Side-chain replacements in a minibinder against ribonuclease VapC

The target is ribonuclease VapC from Actinomycetota.

Target sequence: MIVVDAGAFLEILLAGPAGARVARLVEQDQVAAPHLFDAEVFHRLLRLEKTGGLHRDAVTTGLADLADAPITRYPHGPLFGAARRFASALSGYDALYAALAALLDGVLVTVDARLARTVSEQFGLTVTCVPTSGR

Starting sequence of the 90-residue minibinder: SPIRYSVIEMKSPEVSPEFRERLARALRREYGPIELSVRRGRDERGERVVIVRLRVGNKPVRAIMRADGRAKERFALRLALVYIKDALRQ

Here is the predicted structure of the unmutated complex.
């Protein structure tokens, strides 16, 4: 069981440097995310369109791919208790991903090295960090 | 690829014509003239896979992805594009 965050999934949608590695993780395990994952991916695709980083047709395709991805979505209500504890060191959004990973006894998958370090070192959660700098 | 896989190609069937055509169109837009083959197969564990072979000029590329019904065909197209673009980054 893995919990994928929006940044990692965007590497798949945008074919970024970590995209193939995140894609293999998604293919090899059951994948979960909190419902906010959809809103976060949506927001980031729209920002790329508005700033000229992504064409309208690519946004449309990316949203269809998001809907078709084999990801189980989870409601936030059961997560708030655990998420408040993680929020001492994480943003509210990141805290919800961490709370879901803890609830499912799963592995958090992220491209954010700071998030990965905090989750692992301060809270003892299992995390896979997929670096985007592919030097 | 970091995953070791031996693949047994199945004698046809190919994937849906719509999947192959969408993949070809996306690849031609980015890379120009291509040769493309998309076939079904099984990996060394017997899992169903899709095998994509691409030639861009003289550069052959191979991508393999799961086809076990967990992902919809559109998402399988996304994965194919991701693996192909990664392989072409060399």
């Amino acid at each position: 069981m893995i919990v994928v965050d929006a940044g990692a999934f965007l590497e798949i949608l945008l074919a970024g440097p970590a995209g193939a590695r995140v894609a293999r993780l998604v293919e090899q395990d059951q994948v979960a995310a909190p419902h906010l994952f959809d809103a976060e991916v949506f927001h980031r695709l729209l920002r790329l369109e508005k700033t000229g980083g992504l064409h309208r047709d690519a946004v449309t395709t990316g949203l269809a791919d998001l809907a078709d991805a084999p990801i189980t979505r989870y409601p936030h209500g059961p997560l708030f208790g655990a998420a408040r504890r993680f929020a001492s060191a994480l943003s509210g959004y990141d805290a919800l991903y961490a709370a879901l990973a803890a609830l499912l006894d799963g592995v958090l998958v992220t491209v954010d090295a700071r998030l990965a370090r905090t989750v692992s070192e301060q809270f003892g959660l299992t995390v896979t960090c997929v670096p985007t700098s592919g030097r | 690829s970091p995953i070791r896989y031996s693949v047994i190609e199945m004698k046809s069937p190919e994937v849906s014509p719509e999947f192959r055509e969408r993949l070809a169109r996306a690849l031609r837009r980015e890379y120009g003239p291509i040769e493309l083959s998309v076939r079904r197969g099984r990996d060394e564990r017997g899992e169903r896979v899709v095998i994509v072979r691409l030639r861009v000029g003289n550069k052959p590329v191979r991508a393999i992805m799961r086809a076990d019904g967990r992902a919809k065909e559109r998402f399988a197209l996304r994965l194919a594009l991701v693996y192909i673009k990664d392989a072409l980054r060399q």

All structures and changes in binding described here are computed predictions, not laboratory measurements.

If P2L+L23Y+R29Y+F75W is introduced into the starting binder, predicted binding improves. On the binder's first helix, Tyr23 packs against target Thr61 and hydrogen-bonds to Asp65, and Tyr29 reaches target His55, where their predecessors made no lasting contact. On the second helix, Trp75 keeps Phe75's contacts with target Phe9, Asp65, Ala69 and Pro70, while loop position 2 stays unengaged. Recruiting the first helix plausibly helps, although no replacement is tested alone. This variant becomes the baseline.

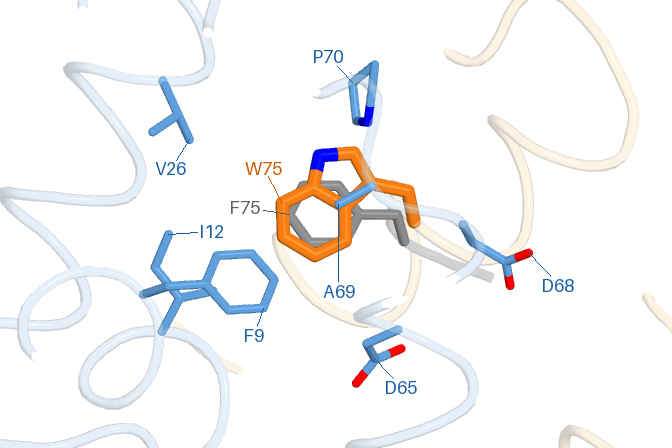
F75W near target Phe9, Asp65, Ala69 and Pro70, with the old side chain gray, the new one orange and target residues blue. Each close-up shows one of several predicted models, with close polar atoms joined by dashes; the description keeps to bonds found in a majority of the models.

In round 2, variant R74T+R78Y is predicted to be a severely compromised binder. In the baseline, these second-helix arginines form salt bridges with target Asp68 and Asp65, respectively, and Arg78 also hydrogen-bonds to the backbone of target Leu13. The variant cannot be placed reliably, so its contacts are unknown, but removing positive charge opposite an acidic patch is a likely cause. Both arginines stay.

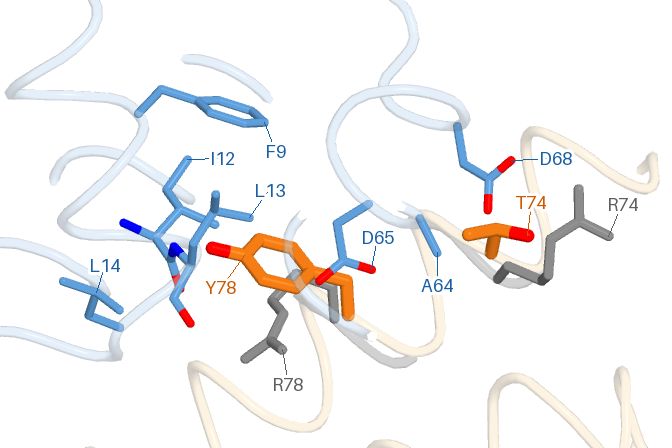
R74T+R78Y laid onto the baseline pose, near target Leu13, Asp65 and Asp68.

The predicted effect of Y23R+R78M in round 3 is reduced target engagement. Binder Arg23 forms a salt bridge with target Asp65 but lacks the tyrosine's packing against Thr61. Binder Met78 still touches target Ile12 and Asp65, yet cannot supply the arginine's salt bridge or backbone hydrogen bond. Pairing Asp65 with a charge from the other helix apparently does not compensate, and the baseline stands.

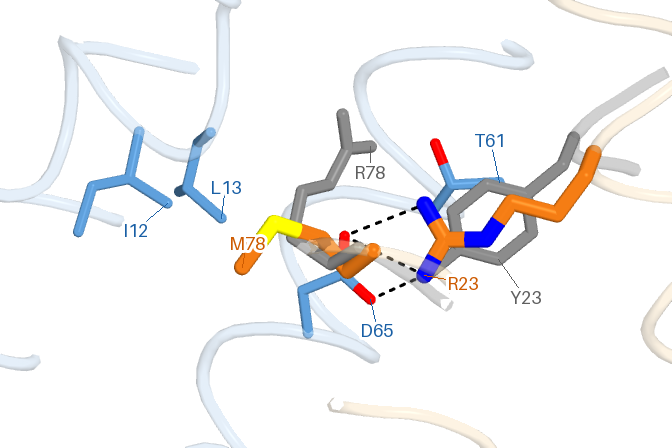
Y23R+R78M beside target Ile12, Leu13, Thr61 and Asp65.

If P60S+D86E is introduced in round 4, binding is expected to improve. Binder position 60, on the third strand, has no stable target contact with either residue, and Glu86 on the second helix rests against target Ala20 as Asp86 did. Elsewhere, binder Arg22 gains packing with target Thr61, while binder Phe19 loses a contact with target Ala64. These small changes do not explain the gain. Both replacements are carried forward.

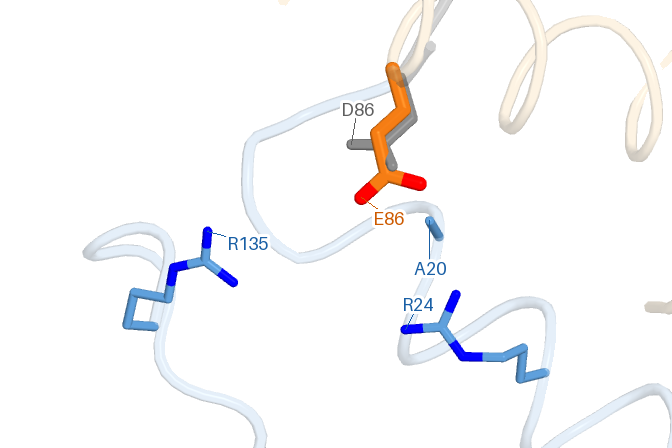
D86E with target Ala20, Arg24 and Arg135.

Variant S1Y+L79K, in round 5, is modelled as a much weaker binder and is discarded. Leu79, on the binder's second helix, lies against target Ala23 and Glu27. Lysine forms a salt bridge with Glu27 but gives up Ala23, and binder Tyr83 loses its own Ala23 packing and its hydrogen bond to Glu27. Since the binder's Ser1 only grazed the target and Tyr1 makes no lasting contact, a charge disturbing the nonpolar fit at position 79 is the likelier cause.

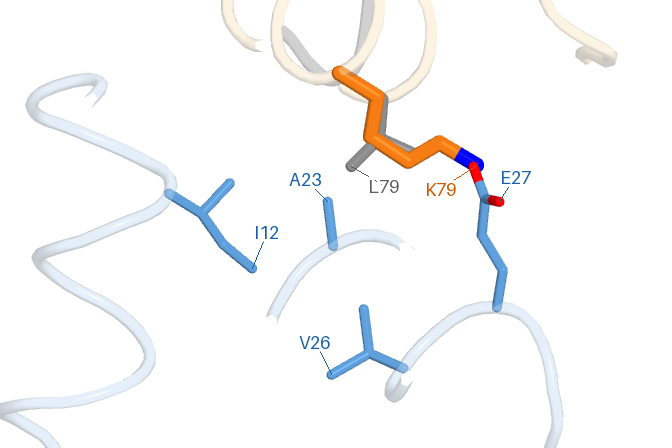
L79K among target Ile12, Ala23, Val26 and Glu27.

In round 6, the computed effect of R22E+I64V+K72S is improved engagement. Ser72, in a binder loop, hydrogen-bonds to target Asp68, where lysine had no stable contact. Binder Glu22 only brushes target Thr61, whereas arginine packed against Thr60 and Thr61, and strand position 64 stays off the interface. Binder Arg74 loses its salt bridge to Asp68 and gains packing with target Ala64. The short hydroxyl side chain may suit this site, but its contribution is not isolated. All three replacements enter the baseline.

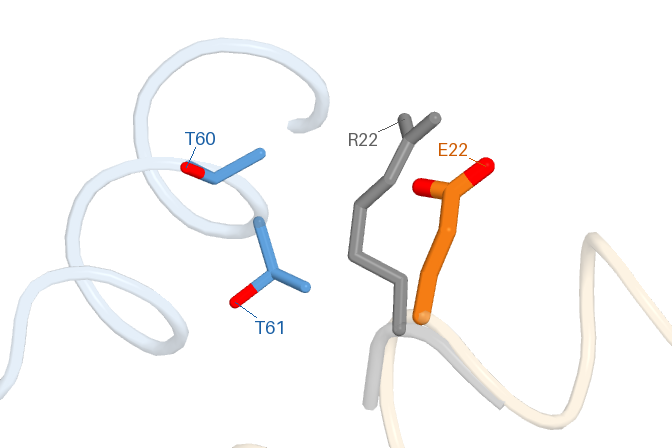
R22E next to target Thr60 and Thr61.

If Y29Q+R74K is introduced in round 7, predicted binding weakens sharply. Binder Gln29 loses the ring's contact with target His55, while Lys74 forms salt bridges with target Asp65 and Asp68 in place of arginine's packing against Ala64 and Asp68. The binder shifts, picking up contacts around its third strand but detaching its Tyr23 from target Thr61 and Asp65. The added charge pairs seem a poor exchange for the first helix's hold, and neither replacement is kept.

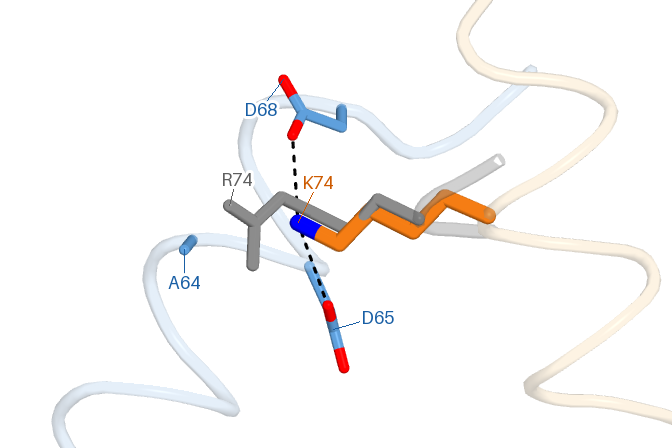
R74K opposite target Ala64, Asp65 and Asp68.

Variant Y23H+S72H+W75I, in round 8, is predicted to bind far less well than the baseline, which is retained. No dependable arrangement of the complex emerges. Isoleucine probably cannot cover the surface that binder Trp75 spans across target Phe9, Ile12, Ala69 and Pro70. The histidines may also fail to reproduce the hydrogen bonds from binder Tyr23 and Ser72 to target Asp65 and Asp68.

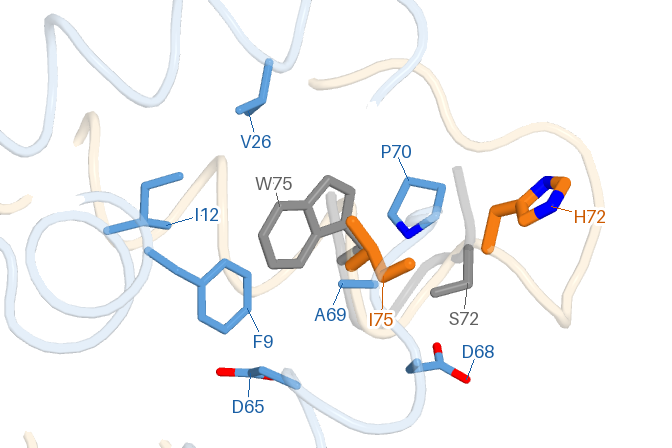
S72H+W75I superimposed on the baseline pose, with target Phe9, Ile12, Asp68 and Pro70.

The modelled effect of Y23D+M65L+V82D in round 9 is greatly reduced engagement, and the binder's placement is again uncertain. In the baseline, binder Val82 sits against target Ile12, Gly19 and Ala20, and Met65 on the third strand touches target Glu27. Aspartate at 82 would put a charge on a nonpolar patch, while aspartate at 23 would face the like charge of target Asp65. Either could be costly, and the variant is set aside.

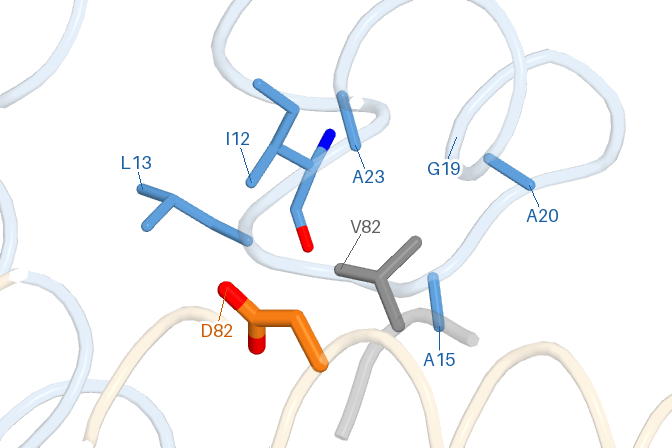
V82D laid onto the baseline pose, near target Ile12, Ala15, Gly19 and Ala20.

If E22S+V82T is introduced in round 10, binding is expected to stay about the same. Binder Ser22 grazes target Thr61, as glutamate did. Binder Thr82, branched and sized like valine, packs against target Ala15 and Gly19 and hydrogen-bonds to the Ile12 backbone, while binder Arg78 loses a hydrogen bond to Thr61. A small, uncharged polar residue thus appears acceptable at 82, perhaps because its hydroxyl finds a partner. The baseline is unchanged.

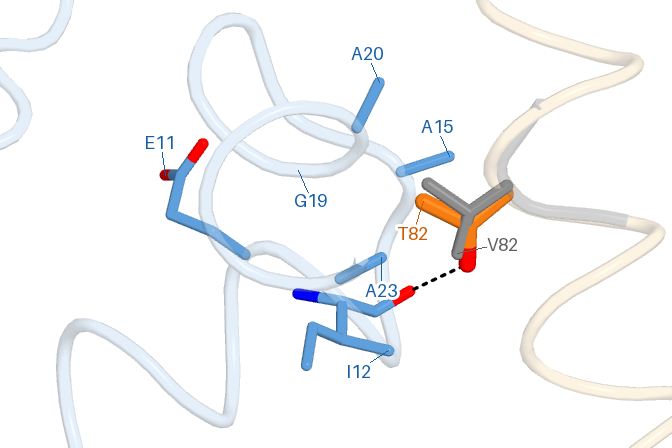
V82T beside target Ile12, Ala15, Gly19 and Ala20.

In round 11, variant Y23N+R25M+A26N+L79I is computed to be a weaker binder and is not adopted. On the first helix, Asn23 no longer reaches target Asp65, Met25 touches target Asp57 without arginine's salt bridge, and Asn26 keeps alanine's contact with target Ala58 but not Asp57. Binder Ile79 adds target Ile12 to leucine's contacts, while binder Arg78 loses hydrogen bonds to target Leu13 and Thr61. The lost polar contacts offer the most plausible explanation.

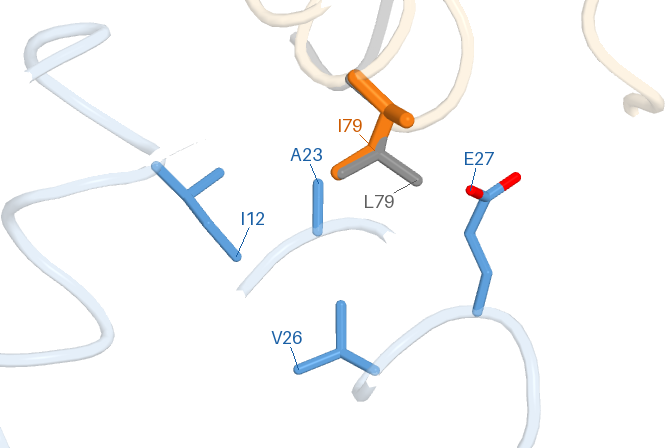
L79I with target Ile12, Ala23, Val26 and Glu27.

For Y23I+Y29R in round 12, predicted engagement falls far below the baseline. Binder Ile23 makes none of tyrosine's contacts with target Thr61 and Asp65. Binder Arg29 keeps target His55 and adds a salt bridge to Asp57, but binder Arg25 and Ala26 lose packing around target Asp57 and Ala58. This suggests that hydrophobicity alone cannot replace tyrosine's reach and hydroxyl, although Arg29 may also unsettle the helix. Both tyrosines stay.

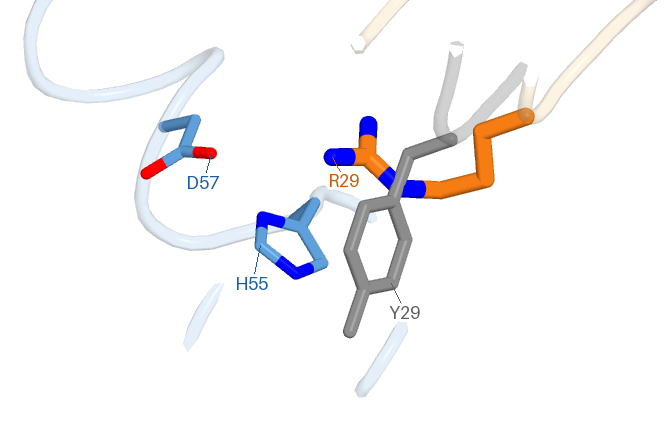
Y29R near target His55 and Asp57.

If R25H+Y29H+R70T is introduced in round 13, modelled binding weakens greatly. None of the new residues holds a target contact, so binder Arg25's salt bridge to target Asp57 and Tyr29's packing against target His55 disappear, along with the glancing contacts of loop residue Arg70. The binder repositions and its Tyr23 also lets go. As in round 7, release of the first helix may underlie the loss, and the variant is dropped.

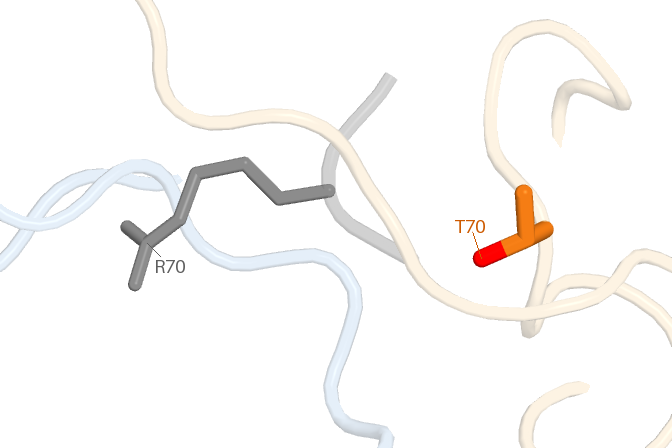
R70T with the old binder laid onto the new pose, and no target residue close enough to draw.

Variant R70W+W75F+R78M+K85L, in round 14, is predicted to be heavily compromised. Binder Trp70 gains packing with target Glu27 and Pro70, and Leu85 touches target Ala15 as lysine did. Binder Phe75 gains target Val26 but loses Ile12 and Asp65, while Met78 forfeits arginine's hydrogen bonds and its salt bridge to Asp65. Rounds 2 and 3 also point toward Arg78, though it is never replaced alone. The baseline holds.

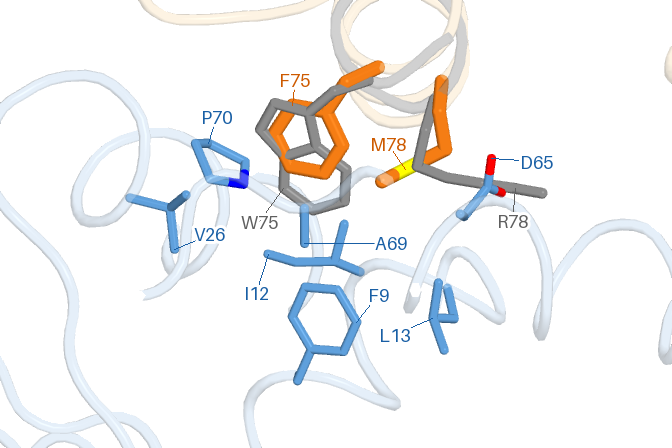
W75F+R78M among target Phe9, Ile12, Leu13, Val26 and Asp65.

In round 15, the expected effect of Y29R+R70K+Y83R is reduced engagement. Binder Tyr83 lies across target Ala20, Ala23 and Arg24 and hydrogen-bonds to Glu27 and the Arg24 backbone, whereas arginine offers only a salt bridge to Glu27. Binder Arg29 keeps target His55 and hydrogen-bonds to it, Lys70 is unengaged, and Arg25 loses its salt bridge to target Asp57. Losing the ring at 83 probably contributes, and the replacements are not retained.

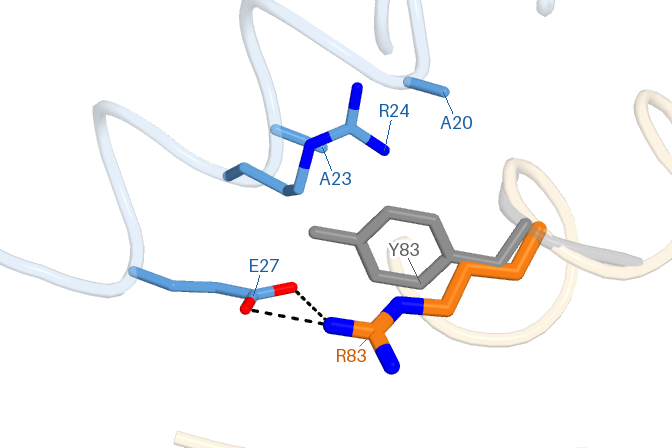
Y83R opposite target Ala20, Ala23, Arg24 and Glu27.

If Y29H+L79I is introduced in round 16, predicted binding stays about the same, and the baseline is kept. Binder His29 preserves packing against target His55, and Ile79 keeps target Ala23 and Glu27 while adding Ile12. Binder Arg25 loses its salt bridge to target Asp57 without evident cost. This tolerance suggests that the losses in rounds 11 and 13 depend on the other replacements made there.

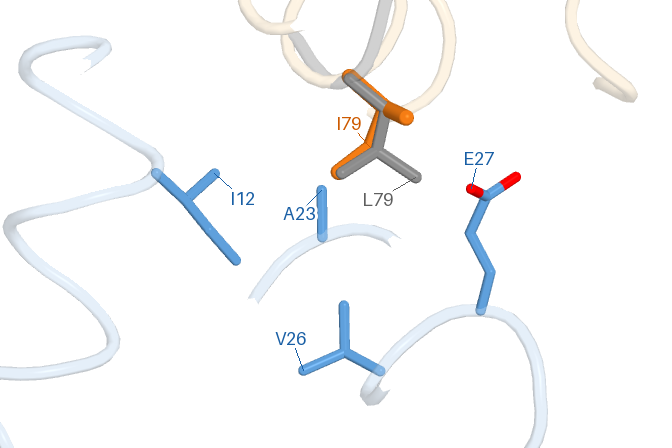
L79I beside target Ile12, Ala23, Val26 and Glu27.

The best design overall combines the replacements of rounds 1, 4 and 6. It is predicted to bind far better than the starting design, with a confidently modelled interface.

Final sequence: SLIRYSVIEMKSPEVSPEFREEYARALRYEYGPIELSVRRGRDERGERVVIVRLRVGNKSVRAVMRADGRASERWALRLALVYIKEALRQ

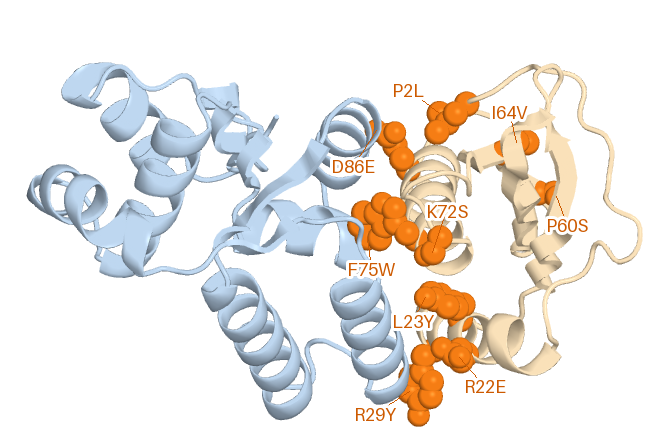
The whole final complex, with the target pale blue, the binder pale orange and side chains that differ from the start as orange spheres.

The predictions favor a binder that engages VapC with both helices. On the second helix, they favor tryptophan at 75 over the target's nonpolar Phe9, Ile12, Ala69 and Pro70, and arginine at 78 to pair with target Asp65 and the Leu13 backbone. Along the target stretch from Gly19 to Glu27, they favor leucine or isoleucine at binder position 79, a compact valine or threonine at 82, and tyrosine at 83. Near target Asp68, the best design keeps Arg74 and adds the small hydrogen-bonding Ser72. Its Glu86 accompanies a gain that the contacts leave unexplained.

On the first helix, the predictions favor tyrosine at 23 against target Thr61 and Asp65, and a tyrosine or histidine ring at 29 against target His55, with binder Arg25 and Ala26 packing between them. Because the replacements come in groups, these preferences are inferences. They argue against placing charge at 79, 82 or 83, shrinking the side chain at 75, removing Tyr23 or Arg78, and accepting a new salt bridge at the expense of existing packing and hydrogen bonds.